The target is the UPF0102 protein Hhal_2103 from Gammaproteobacteria.

Target sequence: MMAPQTTRNDPRQRGQEAEERARAYLEGQGLQTLARNFRTRRGEIDLIMADGGVTVFVEVRRRSHPGYGGATASVDRRKRQRLSRAASAWLARHPGWARFDVVATDGHEVHWVRDAFREES

Starting nanobody, numbered sequentially along the chain: EVQLVESGGGVVQPGGSLRLSCAASGFTFSSSIMYWYRQAAGIERELIASILIFGFTNYADSVKGRFTISRDNSENTMYLQMNSLRAEDTGLYYCVKNKRSSTVSSNGEENGHWGQGTLVTVSS

The two are predicted to dock like this:
Amino acid sequence: MMAPQTTRNDPRQRGQEAEERARAYLEGQGLQTLARNFRTRRGEIDLIMADGGVTVFVEVRRRSHPGYGGATASVDRRKRQRLSRAASAWLARHPGWARFDVVATDGHEVHWVRDAFREES
Amino acid sequence: EVQLVESGGGVVQPGGSLRLSCAASGFTFSSSIMYWYRQAAGIERELIASILIFGFTNYADSVKGRFTISRDNSENTMYLQMNSLRAEDTGLYYCVKNKRSSTVSSNGEENGHWGQGTLVTVSS
């Protein structure tokens, strides 16, 4: 059984590349990586970062069109609910302040939306 | 502007119950993570409960099983139901919301909007 050889066109490889690009970008912005691909029976979080004393739960999107609105619009209610459920599992062991961010990347640019699930009034 | 007004505190005997309310205004309540903190005299503020978007909850071990946080998004109100109260639950209880801020801080409390607090006294 040969090990799978990933290529740049492999969807799994592209997803991992997008996540790493997001992680590196956020670290360049001063955030610290706490966890990657946090999985529970309740859901999954792509990245968990620290922004000072705040835990940041990050959803990474790829192939999103440019603009902050597009990245936010592509995370539907069901996805937000699963993300929130997984975030609760993390916070049970790591209590503290938290927020949800979205990072979208097309392989060249990174679009970071802080506090992405806040509804406009 | 953000306003958070706690109510429901009072004097109660050990084993008793109280229900605290936090009336919120000036922001989109339904999309905010909300917190209850408490502080006894001379002690650091303690995070005791949080409620995430979509109603997922977390509790400090010291209150787990006795306290229940909830929210009513239609009334912009958060609640804390406190049962089986003990003397060590005495303190000032704060309703807290994080700011939408990019400010880096050491623990997040400095970025919060805090109510004035409501006093809970558990005495025999």
């Amino acid at each position: 059984m040969m090990a799978p050889q990933t290529t740049r066109n492999d969807p799994r490889q592209r997803g991992q590349e997008a996540e790493e690009r997001a992680r590196a970008y956020l670290e360049g912005q001063g955030l610290q990586t706490l966890a990657r691909n946090f999985r529970t029976r309740r859901g999954e979080i792509d990245l968990i970062m620290a922004d000072g004393g705040v835990t940041v739960f990050v959803e990474v999107r790829r192939r999103s069109h440019p603009g902050y609105g597009g990245a936010t619009a592509s995370v539907d209610r069901r996805k937000r609910q699963r993300l929130s459920r997984a975030a609760s599992a993390w916070l049970a062991r790591h209590p503290g302040w938290a927020r949800f961010d979205v990072v979208a990347t097309d392989g060249h640019e990174v679009h970071w939306v802080r506090d992405a699930f806040r509804e406009e009034s | 502007e953000v306003q958070l007004v706690e109510s429901g505190g009072g004097v109660v005997q050990p084993g008793g119950s109280l229900r605290l309310s936090c009336a919120a205004s000036g922001f989109t309540f339904s999309s905010s993570i909300m917190y209850w903190y408490r502080q006894a005299a001379g002690i650091e503020r303690e995070l005791i409960a949080s409620i995430l978007i979509f109603g997922f909850t977390n509790y400090a071990d010291s209150v787990k099983g006795r306290f229940t946080i909830s929210r009513d998004n239609s009334e912009n109100t958060m609640y804390l139901q406190m049962n089986s109260l003990r003397a060590e639950d005495t303190g000032l209880y704060y309703c807290v919301k994080n700011k939408r801020s990019s400010t880096v801080s050491s623990n997040g409390e400095e970025n919060g909007h805090w109510g004035q607090g409501t006093l809970v006294t558990v005495s025999s």

All structures and outcomes here are computed predictions, and none has been measured in an experiment.

## Position 104

What happens when V104G removes a side chain from the binder's CDR3? The candidate scores above the starting design and becomes the current lead. Val104 only grazes the target's Asp51 and Gly52, and Gly104 only grazes its Arg114. Elsewhere, the backbone of binder Asn98 gains a hydrogen bond to target Arg118, while binder Tyr37 loses one to target Trp97. Glycine's flexibility may let the loop settle more comfortably.

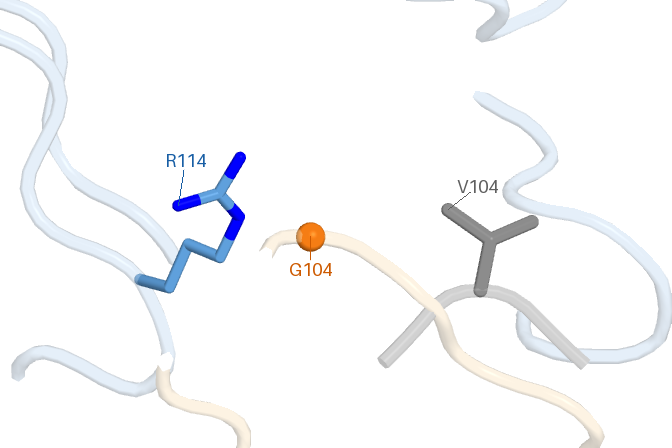
V104G near target Arg114, with the old binder laid onto the new pose, the old side chain in gray, the new residue in orange and the target in blue. Here and below, any dashes link polar atoms that lie close in one sampled model; a bond that most other predictions lack is treated as absent in the text.

## Position 58

How does N58H, in CDR2, compare? It scores below the current lead. Like asparagine, histidine hydrogen-bonds to the target's Ser88 and rests against Leu91, and it adds packing with Ser88 and Ala92. However, binder Phe56 loses contact with target Gln81, and binder Thr57 loses its backbone hydrogen bond to Ser88. The larger ring may fit at its neighbors' expense.

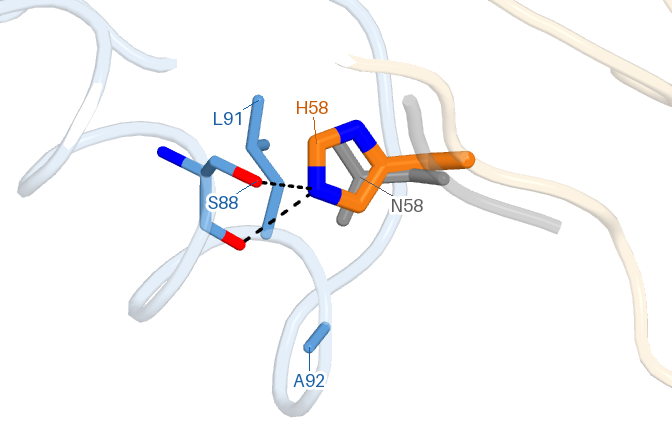
N58H beside target Ser88, Leu91 and Ala92.

## Position 56

What does a larger aromatic ring do in F56W? This candidate is expected to be a much weaker binder. Phe56 lies along a target helix, against Gln81, Ser84, Arg85 and Ser88. With tryptophan, the binder cannot be placed reliably, which suggests that the bulkier ring suits this surface poorly.

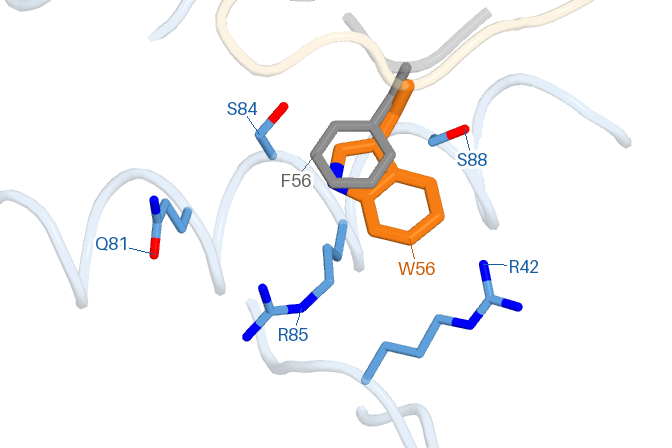
F56W with target Arg42, Gln81, Ser84, Arg85 and Ser88.

## Positions 30 and 111

Does S30E/N111L matter, given that neither original residue touches the target consistently? It scores above the current lead, and both mutations are carried forward. Glu30 still has no stable partner, but Leu111 now packs against the target's Trp97, and binder Tyr37 regains its hydrogen bond to that residue. Covering the indole ring with a nonpolar side chain is a plausible benefit, although neither mutation is tested alone.

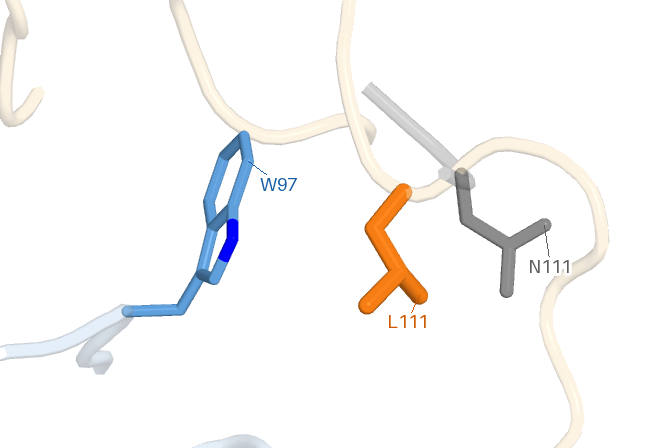
N111L beside target Trp97.

## Positions 53 and 102

What about I53S/S102Y, which shrinks one side chain and enlarges another? It scores far below the current lead and yields no dependable model of the complex. Ile53 packs against the target's Phe100 and Phe117, and its backbone hydrogen-bonds to Ser84, while binder Ser102 makes no lasting contact. Small, polar serine probably cannot replace that hydrophobic packing, though the new tyrosine could also contribute.

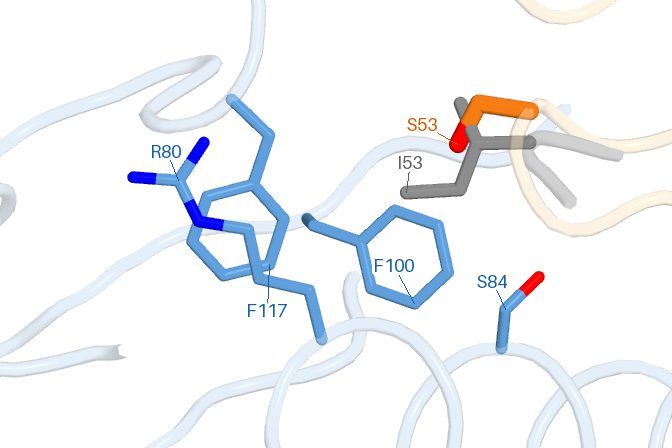
I53S laid onto the earlier pose, with target Arg80, Ser84, Phe100 and Phe117.

## Position 52

How does the target receive the aromatic ring of L52Y? The candidate is expected to bind far more weakly. Leu52 nestles against Ala87, Ser88 and Leu91 on the target helix. The tyrosine variant has no trustworthy placement, so we can only infer that its long, rigid side chain crowds a site suited to leucine.

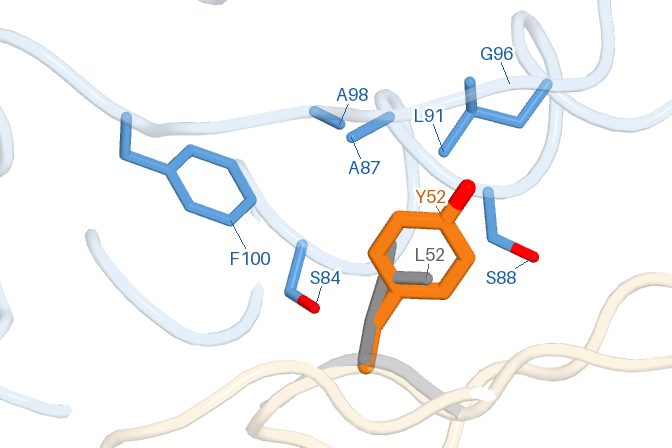
L52Y laid onto the earlier pose, among target residues including Ala87, Ser88 and Leu91.

## Positions 52 and 111

Suppose we make one leucine polar and another aromatic, with L52Q/L111F? The pair scores far below the current lead, and its position on the target is uncertain. Glutamine would bring an amide to the target's nonpolar Ala87 and Leu91, while phenylalanine would change the fit against its Trp97. Either could be responsible.

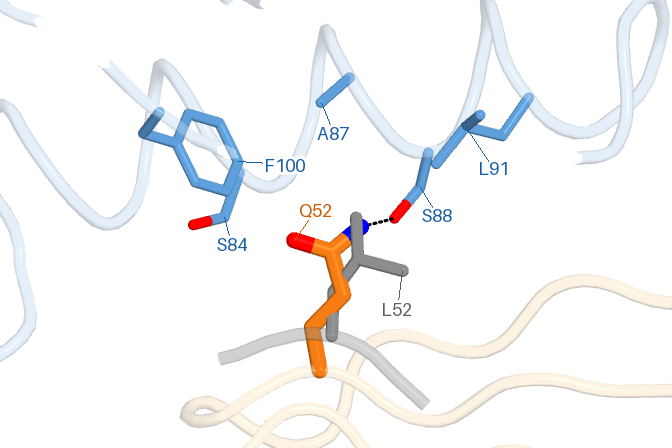
L52Q with target Ser84, Ala87, Ser88, Leu91 and Phe100.

## Positions 54 and 99

What follows from F54Q/K99D, which removes a ring and reverses a charge? A much weaker binder is predicted, with no reliable binding geometry. Phe54 lies against the target's Arg77, Arg80 and Gln81, whose long side chains offer a ring plenty of surface. Binder Lys99 only brushes target Asp115 and Arg118. Losing the ring seems the likelier cause, but this pair cannot establish that.

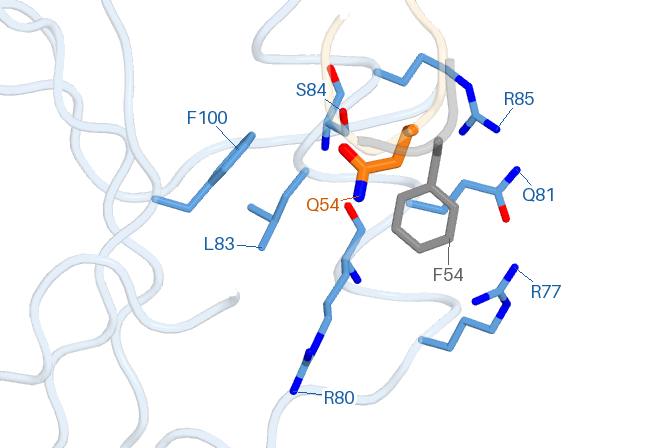
F54Q laid onto the earlier pose, among target residues including Arg77, Arg80 and Gln81.

## Positions 53 and 99

How does serine fare with a different partner, in I53S/K99N? This candidate also scores far below the current lead and cannot be positioned with confidence. Binder Lys99 has little contact to lose, whereas Ile53 covers the target's Phe100 and Phe117. Two large drops sharing I53S point toward that hydrophobic contact, without isolating it.

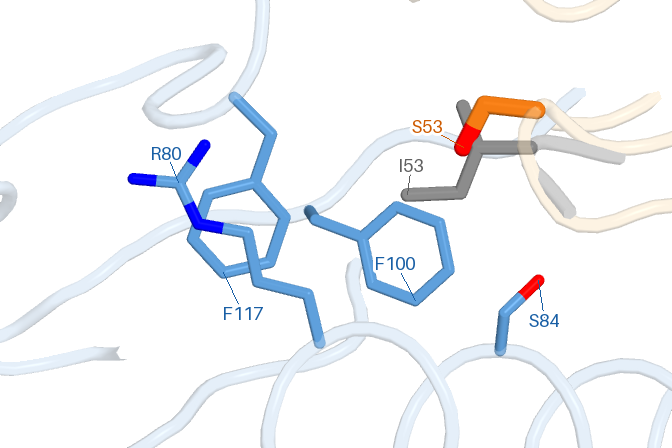
I53S from this candidate laid onto the earlier pose, with target Arg80, Ser84, Phe100 and Phe117.

## Position 54

Can another hydrophobic residue stand in for phenylalanine, as in F54L? The candidate scores far below the current lead. No convincing arrangement replaces the one in which Phe54 meets the target's Arg77, Arg80 and Gln81. Since this mutation comes alone, greasiness appears insufficient here, and the ring's flat face or reach probably matters.

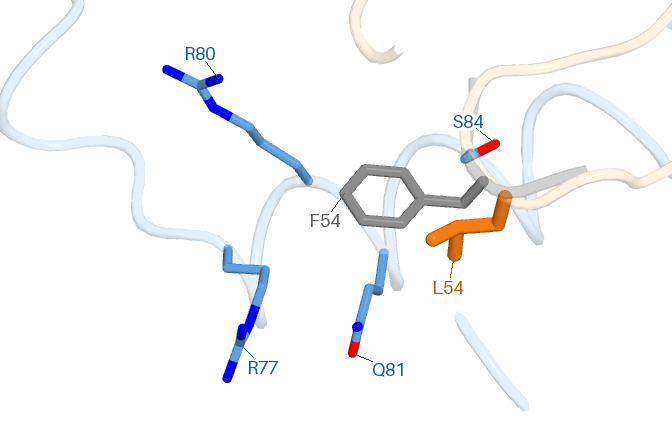
F54L with target Arg77, Arg80, Gln81 and Ser84.

## Positions 56 and 98

Where does F56D/N98M land? It scores about level with the current lead, which stays in place. Asp56 hydrogen-bonds to the target's Ser84 and still touches Arg85 and Ser88, but no longer Gln81. Binder Ile53 loses its bond to Ser84 and its packing against target Phe100. Met98 gives up asparagine's hydrogen bond to the backbone of target Ala98, but extends its packing from Trp97 to Val54 and Arg99. A loss at one site may offset a gain at the other.

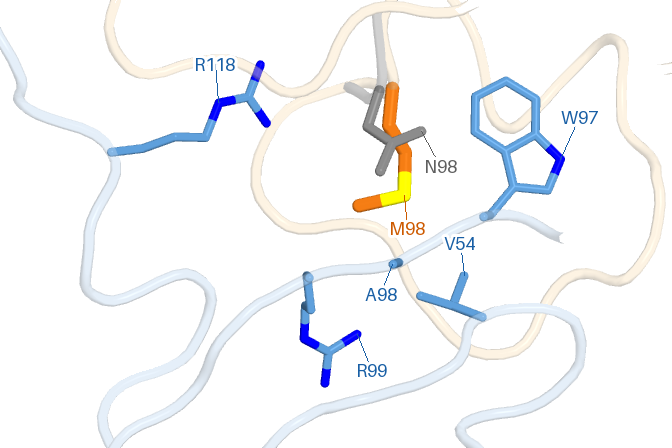
N98M with target Val54, Trp97, Ala98, Arg99 and Arg118.

## Positions 52 and 54

What if L52I/F54T puts two beta-branched residues into CDR2? The candidate is expected to be a far weaker binder, and its placement is unresolved. Isoleucine would alter the shape presented to the target's Ala87, Ser88 and Leu91, and threonine offers no ring to Arg77, Arg80 and Gln81. Given F54L, losing the ring may be enough, so isoleucine's own effect remains unknown.

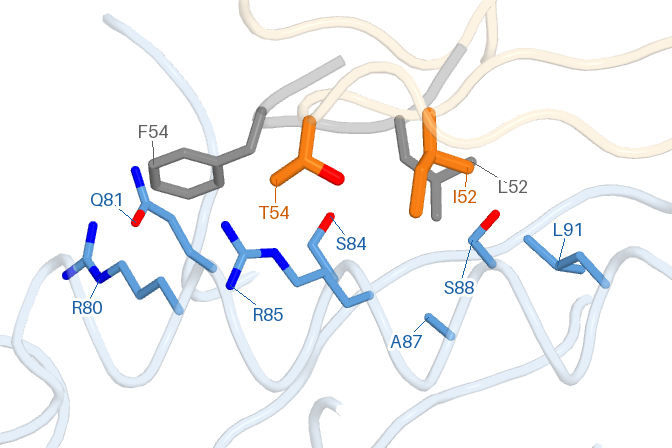
L52I/F54T among target residues including Arg80, Gln81, Ala87, Ser88 and Leu91.

## Positions 58 and 98

What comes of replacing two hydrogen-bonding asparagines through N58T/N98L? The candidate scores above the current lead and takes its place. Thr58 gives up a hydrogen bond to the target's Ser88 backbone and packs against Ser88, Leu91 and Ala92. Leu98 loses the bonds to target Ala98 and Arg118, but touches Val54 as well as Trp97. Binder Tyr37 and Thr57 also lose hydrogen bonds, and Phe56 leaves target Ser88. The added nonpolar packing apparently outweighs these losses.

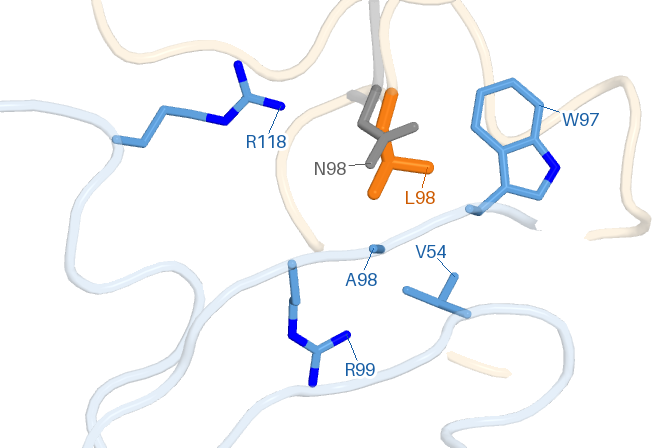
N98L with target Val54, Trp97, Ala98, Arg99 and Arg118.

## Position 58 revisited

What does restoring asparagine with T58N do? The candidate scores about the same, so the current lead keeps threonine. Asn58 recovers hydrogen bonds to the target's Ser88 but leaves Ala92. Binder Phe56 and Thr57 regain their Ser88 contacts, while binder Ser31 stops packing against target Arg118. With the two residues roughly interchangeable, N98L probably accounts for the preceding gain.

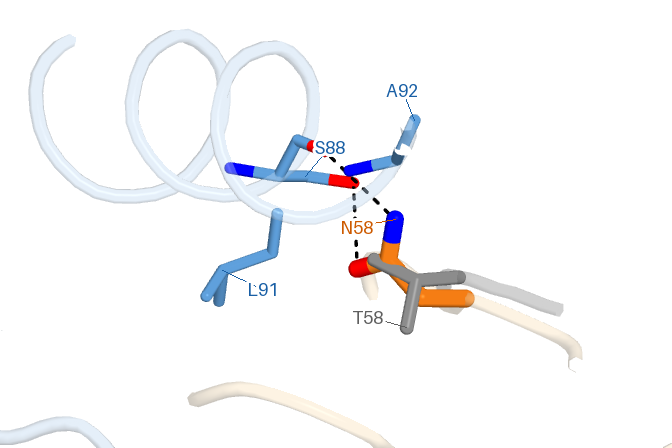
T58N beside target Ser88, Leu91 and Ala92.

## Positions 56 and 58

And if aspartate accompanies that reversal, in F56D/T58N? The pair scores below the current lead. Asn58 again hydrogen-bonds to the target's Ser88, and Asp56 bonds to Ser84 but loses Gln81. Binder Ile53 loses both its bond and its packing with Ser84, although binder Gly104 gains a backbone bond to target Asp51. Because T58N alone changes little, aspartate is the likely cost, perhaps through unsettling Ile53.

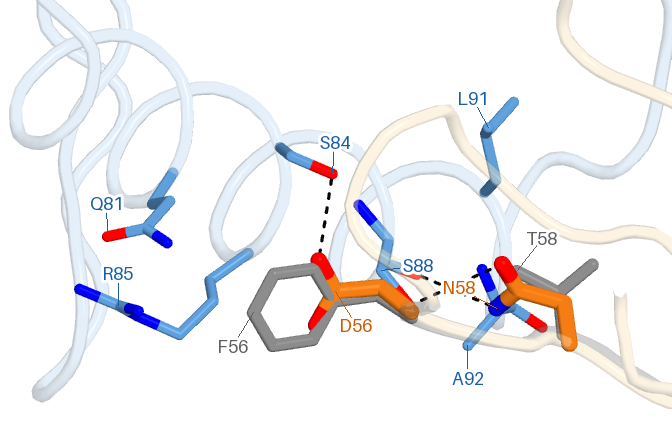
F56D/T58N with target Gln81, Ser84, Arg85, Ser88, Leu91 and Ala92.

## What the predictions favor

The best design carries S30E/N58T/N98L/V104G/N111L. It scores far above the starting design, and its interface is predicted with confidence.

Its sequence: EVQLVESGGGVVQPGGSLRLSCAASGFTFESSIMYWYRQAAGIERELIASILIFGFTTYADSVKGRFTISRDNSENTMYLQMNSLRAEDTGLYYCVKLKRSSTGSSNGEELGHWGQGTLVTVSS

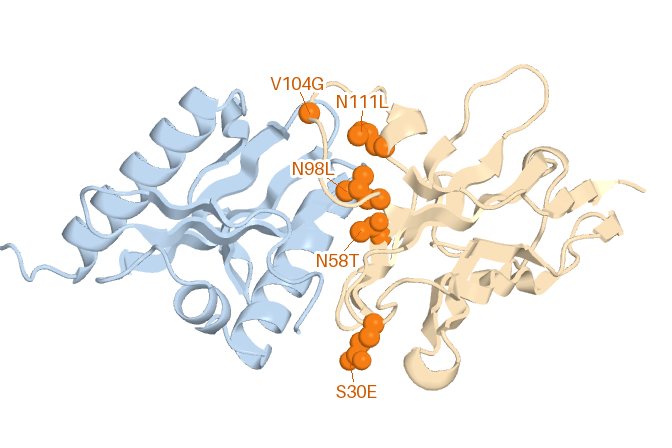
The whole complex, with the target in pale blue, the binder in pale orange and side chains that differ from the start as orange spheres.

The predictions favor a closely fitted, hydrophobic CDR2: Leu52 against the target's Ala87 and Leu91, Ile53 against its Phe100 and Phe117, and the rings of Phe54 and Phe56 along the helix from Arg77 to Arg85. Binder position 58 accepts threonine or asparagine. A second patch centers on the target's Trp97, surrounded by binder Tyr35, Tyr37, Val96, Leu98, Leu111 and Trp114. Added nonpolar packing appears favored there, even at the price of hydrogen bonds. At binder position 104, on the fringe, glycine is preferred to valine.

In the binder, the predictions disfavor extra bulk at positions 52, 56 and 58, and loss of the ring at 54. On the less direct evidence of paired mutations, they also disfavor polar side chains at 52 and 53, and aspartate at 56.